Editing a nanobody against a phage VRR-NUC domain

How does a binder cover a surface that is both oily and charged? The site considered here, on a VRR-NUC domain protein from an uncultured Caudovirales phage, mixes aromatic and aliphatic side chains with arginines, lysine and acids. Burying the nonpolar groups is generally favorable, but taking water away from a charge carries a cost unless a polar partner replaces it.

The target sequence is: MILERDIERYLVRRTIEHGGVAYKWVSPGRVGVADRIVLLPGGKVWFVELKTVKGRLSPWQKLFAAEMRRMGMNYIVLRSKEEVDQWFLDLTKT

The starting nanobody is: QVQLQESGGGLVQAGGSLRLSCAASGRTISGYAMGWFRQAPGKEREFVAAISWSGVFTKYVDSVKGRFTISRDNSKNTVYLEMNSLKPEDTAVYYCGATFLGPGSAKNPDDYDYWGQGTQVTVSS

Modelled complex:
Amino acid sequence: MILERDIERYLVRRTIEHGGVAYKWVSPGRVGVADRIVLLPGGKVWFVELKTVKGRLSPWQKLFAAEMRRMGMNYIVLRSKEEVDQWFLDLTKT
Amino acid sequence: QVQLQESGGGLVQAGGSLRLSCAASGRTISGYAMGWFRQAPGKEREFVAAISWSGVFTKYVDSVKGRFTISRDNSKNTVYLEMNSLKPEDTAVYYCGATFLGPGSAKNPDDYDYWGQGTQVTVSS
């Protein structure tokens, strides 16, 4: 079975291959922030949450996602290496 | 914020076709993955199909693969479900929904932010 950390490592690698960087981050005093901030050429910023196929967002993670939605930020939950690849392909179709 | 309105349901003979539309208003759905669910009387709401925000990737429940096609036109702020080779077991109220979380979350109804009010599809034998 693929672990969440395996998906995260794959995301980091694929981001580099697309000319970007995927920073791990924390917000002191705030729980539920996305696992990675992905920066891509063209001034694109994505907040990326990694989960396994059956993983659920915690209430705090749902609140963070709702804030991103309210502000119109780019946000996604990715659940497999295949989804990481699909996401990068979907980005090129815009 | 986003209002979703389904249309295109009705009564159809088995083997027939219908095209459902889901028109969004209030805000653009271009930033959302979209899904279709259905609910027959006495049953839980069931995942039918989902589409990524650009339309490149789709997913279907096994029972509709090859018969149903989900698509979207972001310029019209609308999602479609083309239903062919309809069977009596496809009878249900069909709901469209929008999730900000992305297409990987589209099979779980609890991850949806907005829902339409539904359109009835009835397939007679």

Residues are numbered sequentially along each chain, without an antibody numbering scheme, and every edit is to the nanobody. All structures and binding outcomes here are computational estimates, and none has been measured. Each variant is made from the running best and compared with it.

1. What does V56L do in CDR2? Prediction: the variant is superior by the score and becomes the running best. The binder's Val56 rests against the target's Lys93, and leucine keeps that contact while also reaching the target's Leu89. The extra carbon probably lets it cover more of the nonpolar surface along this helix.

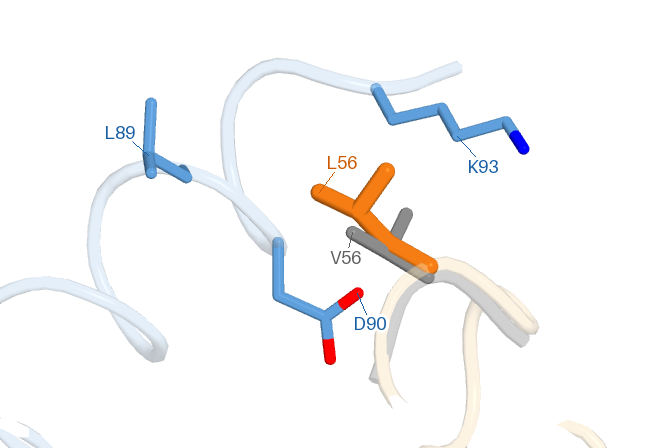
V56L beside the target's Leu89, Asp90 and Lys93, with the old side chain in gray, the new one in orange and target residues in blue. Throughout, dashed lines are the polar contacts of just the one model drawn; the description keeps to bonds found in a majority of the models.

2. How does F57I in CDR2 fare with G104D and Y114G in CDR3? Prediction: the set is severely damaging, and the nanobody cannot be placed reliably. Beforehand, the binder's Phe57 lies over the target's Gln86, Leu89 and Asp90, the Gly104 backbone hydrogen-bonds to the target's Arg79, and Tyr114 engages the target's Arg69. With all three changed, no single edit can be blamed.

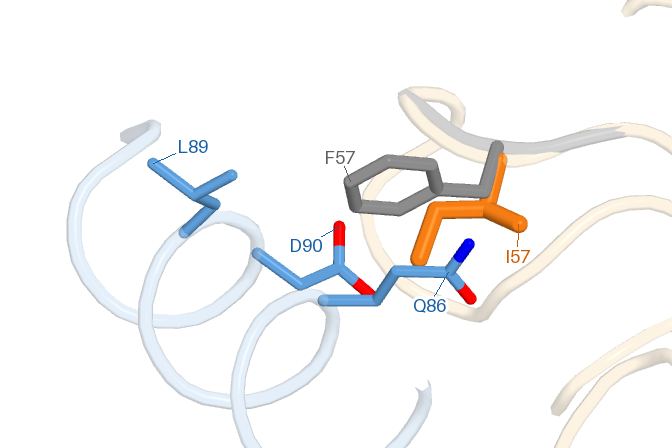
F57I, laid onto the earlier design's pose, with the target's Gln86, Leu89 and Asp90.

3. What about F57H alone? Prediction: it is far inferior by the score. The binder's smaller, more polar His57 leaves the target's Gln86, Leu89 and Asp90 to sit against Val53 and Glu83 and hydrogen-bond to Ser80. The binder's Ser105 also loses its bond to the target's Arg79. In this background, the edit seems to shift the whole pose.

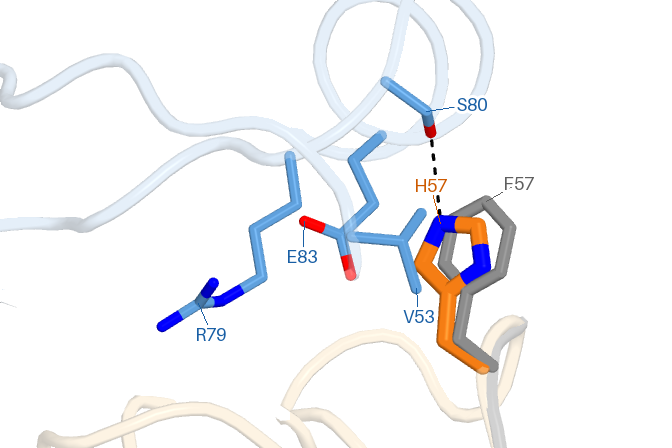
F57H, with the old binder laid onto the new pose, near the target's Val53, Arg79, Ser80 and Glu83.

4. What follows from F100V in CDR3? Prediction: the effect is strongly negative, with no dependable binding mode. The binder's Phe100 normally nestles against the target's Met68, Arg69 and Tyr75. Valine is hydrophobic too, but is probably too short to span that surface.

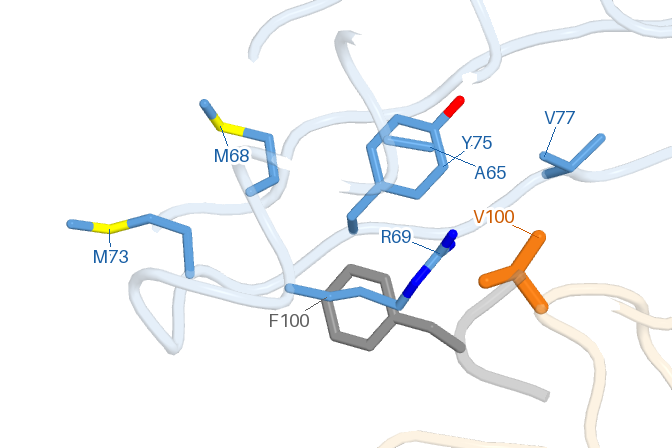
F100V with the target's Met68, Arg69, Tyr75 and their neighbors.

5. How do F100Y, P103F and D113W, all in CDR3, work together? Prediction: the variant is inferior by the score. The binder's Tyr100 keeps the target's Arg69 and Tyr75 and hydrogen-bonds to the Met73 backbone, but loses Met68. Position 103 merely trades a glancing contact with the target's Ile76 for one with Gln86. Trp113 lies against the target's Ala66 and Arg69 but cannot form aspartate's salt bridge to that arginine. Either loss might outweigh the new contacts.

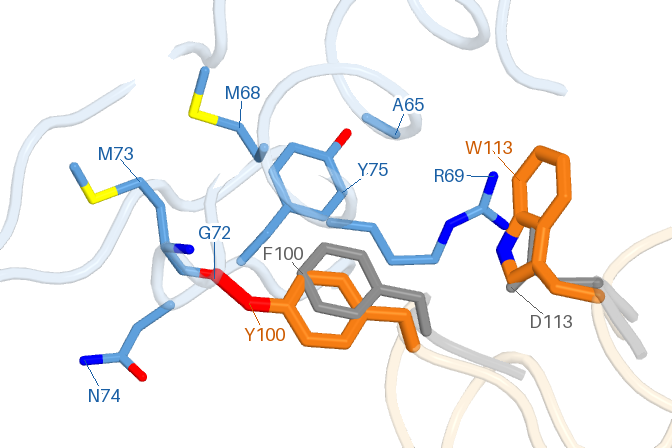
F100Y and D113W near the target's Met68, Arg69, Met73 and Tyr75.

6. What happens with R27V and Y32W in CDR1, plus S52G in CDR2? Prediction: the combination is damaging. The binder's Trp32 meets the target's Arg69 as tyrosine does, but Val27 gives up a hydrogen bond to the Arg69 backbone, and Gly52 gives up one to the target's Asp90. The binder's Ser54 settles against Asp90 while Phe57 slips off the target's Leu89. The missing bonds are plausible causes, though neither is isolated.

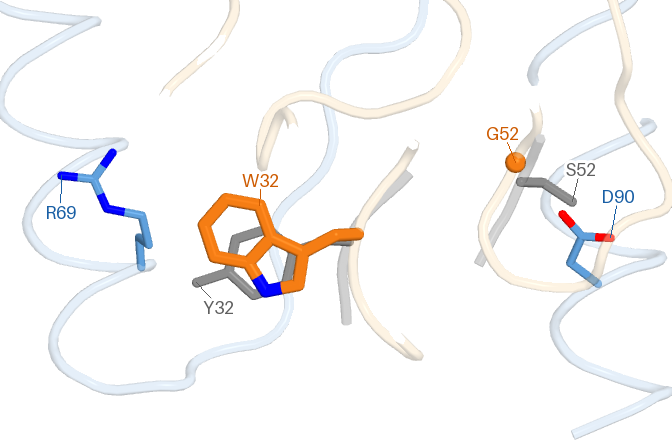
Y32W and S52G with the target's Arg69 and Asp90.

7. What comes of G55N in CDR2 with G102D and S105E in CDR3? Prediction: the variant is far inferior, and its position on the target is uncertain. The binder's Gly55 and Gly102 only graze the target's Asp90 and Ile76, respectively, while Ser105 hydrogen-bonds to the target's Arg79. Larger side chains could crowd the interface or distort the loops, and the three effects cannot be separated.

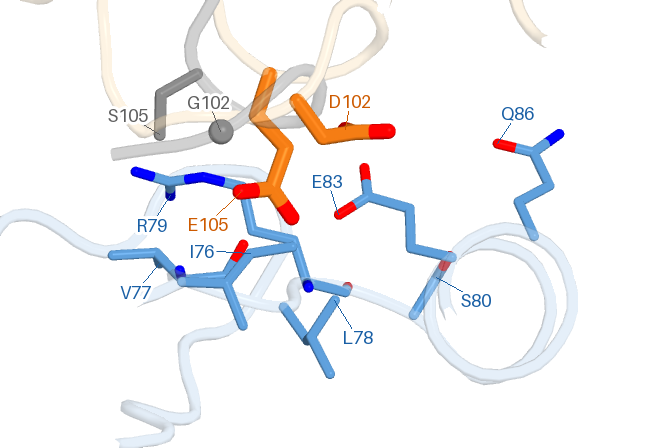
S105E and G102D, laid onto the earlier design's pose, near the target's Ile76, Val77, Arg79 and Glu83.

8. How do W53F and F57H in CDR2 combine with D111N in CDR3? Prediction: the set is advantageous, and all three edits enter the running best. The binder's Phe53 keeps the target's Trp46 and Ile76, loses Trp87, and swaps close packing against Asp90 for a backbone hydrogen bond. Ser54 gains a backbone bond to Asp90 too. The binder's His57 now stays against the target's Gln86 and bonds to its backbone, while Asn111 forfeits a salt bridge with the target's Arg79. Since F57H fares badly alone, its effect appears to depend on the accompanying edits, and none earns individual credit.

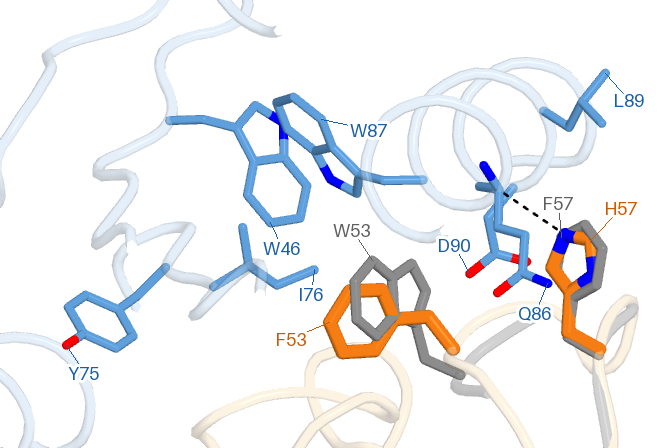
W53F and F57H with the target's Trp46, Ile76, Gln86, Trp87, Leu89 and Asp90.

9. What does Y32W do by itself in CDR1? Prediction: it is highly damaging. The new ring still leans on the target's Arg69, but the binder's Arg27 loses a hydrogen bond to the target's Arg70 backbone. The binder's Phe53 and Ser54 also lose their backbone bonds to the target's Asp90, although Ser54 gains packing there. The bulkier indole may nudge the loops out of alignment.

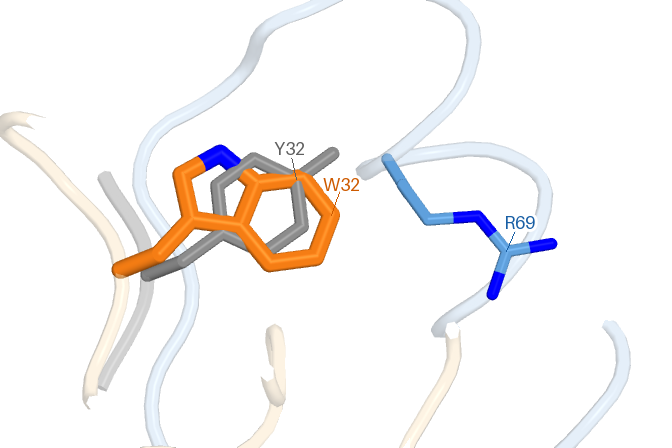
Y32W beside the target's Arg69.

10. What is the effect of P103L in CDR3? Prediction: the effect is positive, and the edit joins the running best. The binder's Pro103 only brushes the target's Ile76, and leucine makes no lasting contact. Elsewhere, the binder's Phe53 leaves Ile76 for the target's Trp87 and Asp90, and Ser54 closes against Asp90, while both lose their backbone bonds to it. Removing proline's constraint may let the loops resettle, but the contacts do not clearly explain the gain.

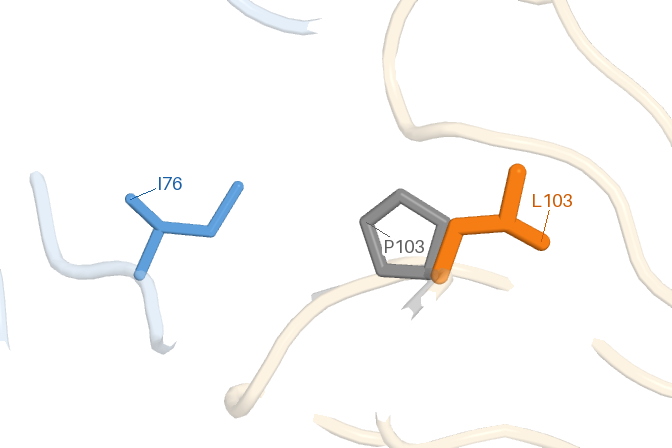
P103L near the target's Ile76.

11. How does F100D fare in CDR3? Prediction: it is far inferior by the score and yields no trustworthy pose. Aspartate might in principle pair with the target's Arg69, but it removes the ring that also covers Met68 and Tyr75. A short, charged group is probably a poor match for this largely nonpolar patch.

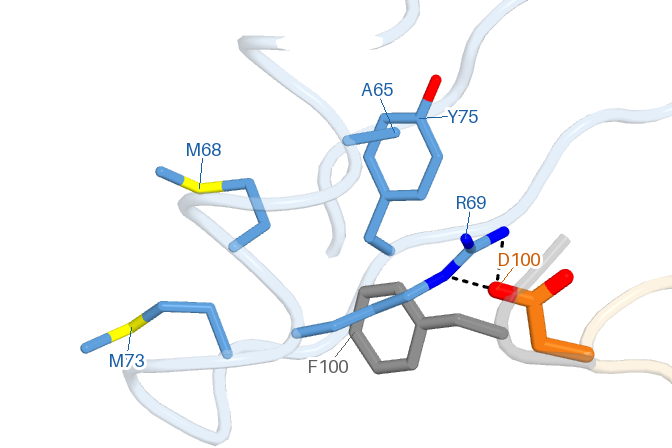
F100D with the target's Met68, Arg69, Tyr75 and their neighbors.

12. What does K59H do in CDR2? Prediction: the edit is tolerated, with essentially no change, and is not carried forward. The binder's Lys59 is only in marginal contact with the target's Glu83, and histidine has no steady partner. This position seems peripheral.

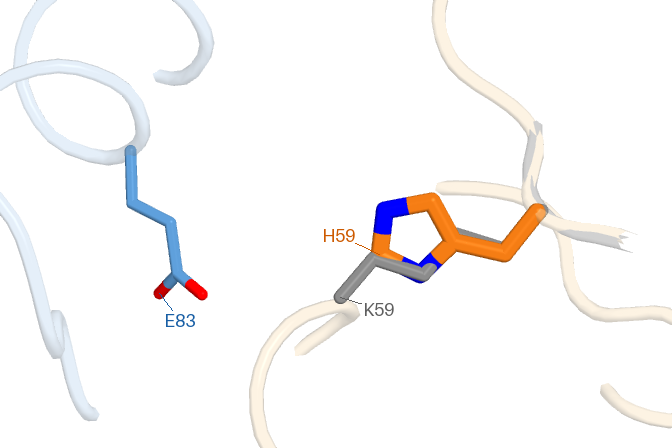
K59H near the target's Glu83.

13. What happens with S52R in CDR2? Prediction: the effect is sharply negative, and no convincing complex emerges. The binder's Ser52 hydrogen-bonds to the target's Asp90. Arginine offers a complementary charge, but is probably too long for a space that suits a short hydroxyl side chain.

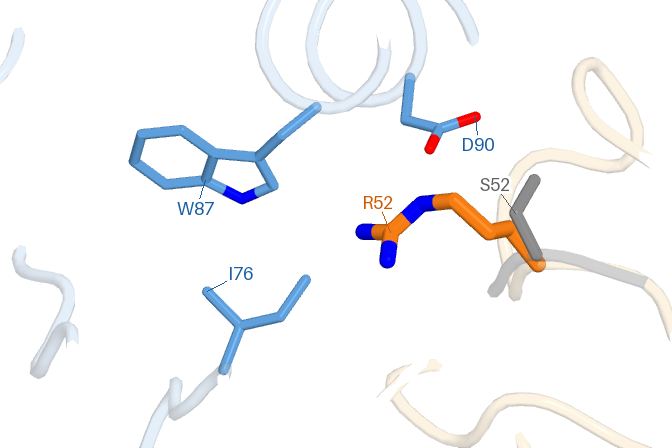
S52R, laid onto the earlier design's pose, with the target's Ile76, Trp87 and Asp90.

14. And S52N, at the same position? Prediction: this variant is also far inferior, again without a reliable pose. Asparagine can donate a hydrogen bond, yet its amide is larger than serine's hydroxyl and differently oriented. The link to the target's Asp90 seems to demand a particular geometry as well as polarity.

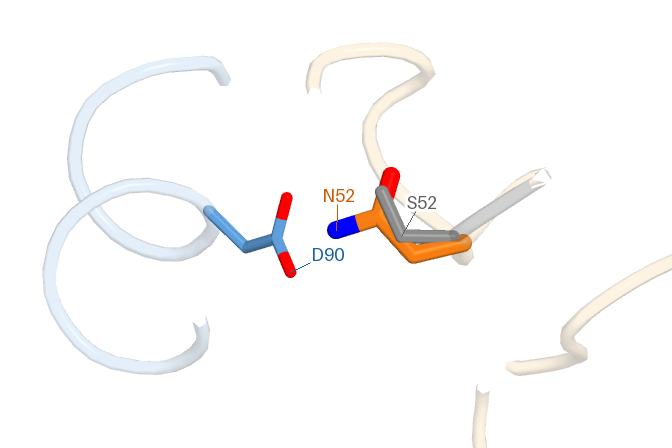
S52N, laid onto the earlier design's pose, beside the target's Asp90.

15. How do L56F and K59R in CDR2 fare with F100S in CDR3? Prediction: together they are severely damaging. The binder's Phe56 keeps the target's Leu89 and Lys93, and Arg59 just skims Gln86. The binder's Ser100 touches the target's Arg69 and forms a backbone hydrogen bond with it, but abandons Met68 and Tyr75. Nearby, the binder's Leu101 loses Tyr75 and Asp113 loses its salt bridge to Arg69. New CDR1 contacts with the target's Arg69 and Arg70 do not compensate. The other variants at position 100 make F100S the likeliest cause, though it is not isolated.

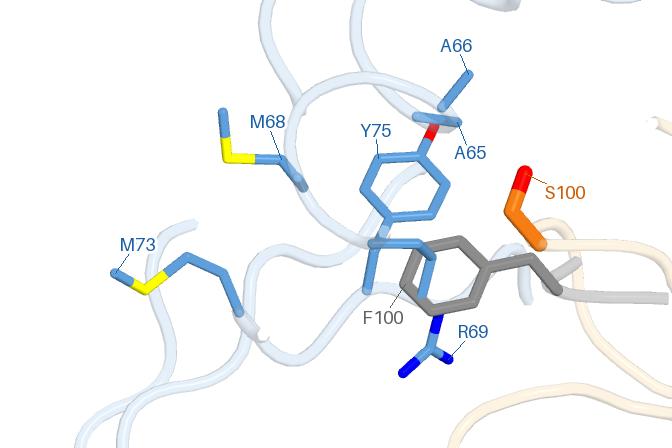
F100S with the target's Met68, Arg69, Tyr75 and their neighbors.

16. What follows from S105W in CDR3? Prediction: it is far inferior by the score, with the docking left unresolved. Tryptophan removes the hydroxyl that hydrogen-bonds to the target's Arg79 and adds a large ring, for which there may be no room.

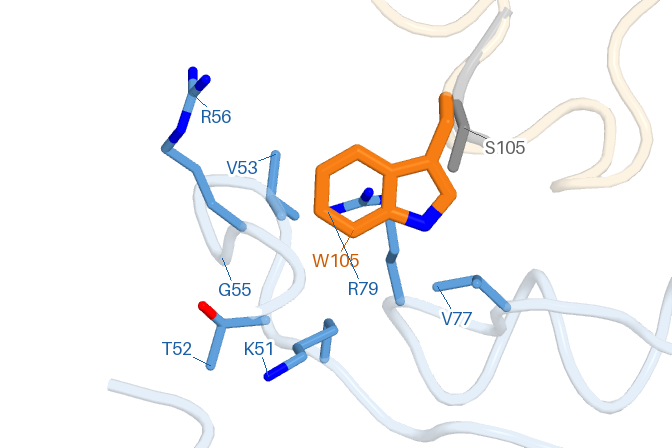
S105W, laid onto the earlier design's pose, near the target's Val53, Arg56, Val77 and Arg79.

17. What comes of R27K in CDR1 with S105E and D113I in CDR3? Prediction: the effect is strongly negative, and no pose can be trusted. In the running best, the binder's Arg27 bonds to the backbone of the target's Arg69, Asp113 pairs with that residue's charge, and Ser105 bonds to the target's Arg79. Isoleucine cannot keep the salt bridge, but any of the edits could contribute.

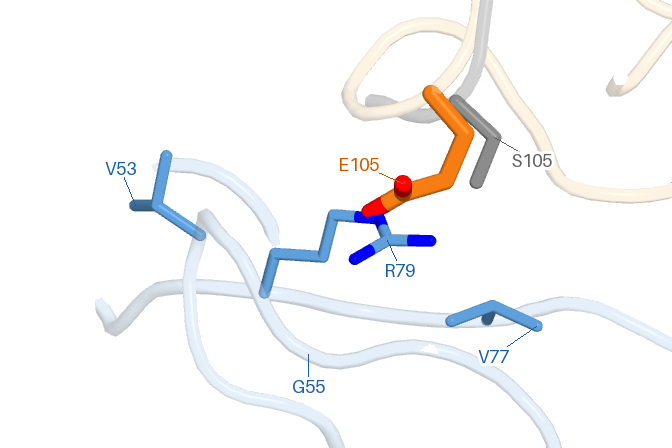
S105E, laid onto the earlier design's pose, near the target's Val53, Gly55, Val77 and Arg79.

18. What about S105D alone? Prediction: it is highly damaging, leaving no well-defined complex. An acid looks like a natural partner for the target's Arg79, yet it fares badly in place of serine's hydrogen bond. Together with the tryptophan and glutamate variants, this suggests a spot suited to a small, neutral side chain.

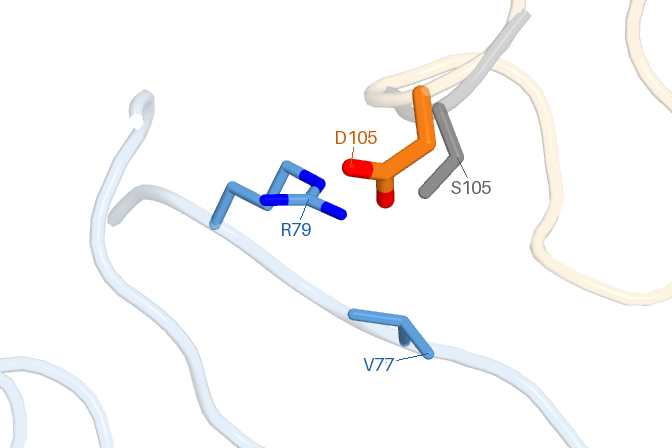
S105D, laid onto the earlier design's pose, with the target's Val77 and Arg79.

19. How does S52R in CDR2 combine with G102R and Y114W in CDR3? Prediction: the variant is far inferior and has no credible placement. It removes the serine that bonds to the target's Asp90, adds bulk where glycine grazes the target's Ile76, and replaces a tyrosine that both touches and hydrogen-bonds to the target's Arg69. S52R is very damaging alone, so little can be inferred about the other two.

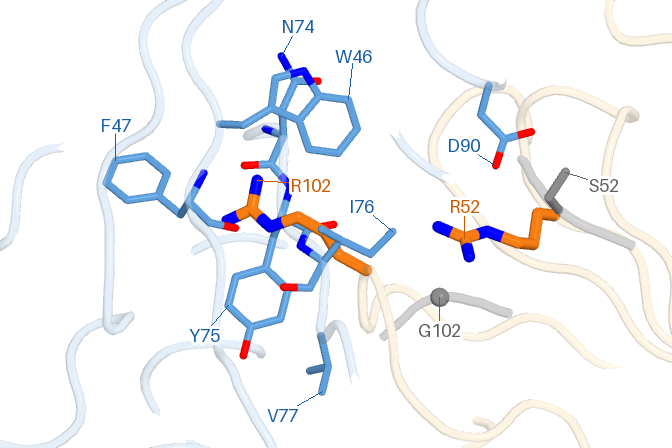
S52R and G102R, laid onto the earlier design's pose, near the target's Trp46, Tyr75, Ile76 and Asp90.

The best design overall is variant 10, which carries W53F, V56L, F57H, P103L and D111N. It is far superior to the starting nanobody by the score, and its interface is predicted with confidence.

Its sequence is: QVQLQESGGGLVQAGGSLRLSCAASGRTISGYAMGWFRQAPGKEREFVAAISFSGLHTKYVDSVKGRFTISRDNSKNTVYLEMNSLKPEDTAVYYCGATFLGLGSAKNPDNYDYWGQGTQVTVSS

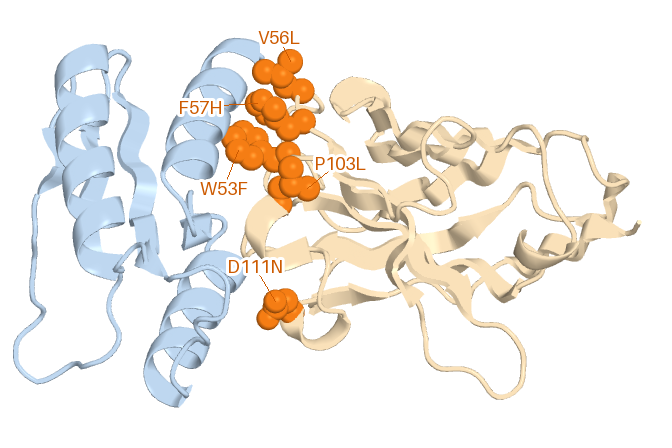
The final complex, with the target in pale blue, the binder in pale orange and the side chains that differ from the start as orange spheres.

What does this target want from a binder? In CDR3, the predictions favor phenylalanine at position 100, against the target's Met68, Arg69 and Tyr75. Next to it, the binder's Leu101, which no variant edits, covers the target's Leu57, Tyr75 and Val77 and pairs backbone to backbone with Val77. The binder's Arg27, Tyr32, Asp113 and Tyr114 surround the target's Arg69, while the Gly104 backbone and a small Ser105 hydrogen-bond to the target's Arg79. Leucine is preferred to proline at position 103, apparently for indirect reasons.

In CDR2, the predictions favor serine at position 52, which joins Ser54 in bonding to the target's Asp90, and leucine at 56, over the target's Leu89 and Lys93. The binder's Phe53 meets the target's Trp46 and Trp87, and His57 ends up against the target's Gln86 and Leu89 with a bond to Asp90. These two are supported only as a set with Asn111.

The predictions argue against a small or charged side chain at position 100, tryptophan at 32, and anything larger than serine among those tried at 52 and 105. Even beside the target's Asp90 and Arg79, a well-placed hydroxyl is expected to serve better than an opposite charge.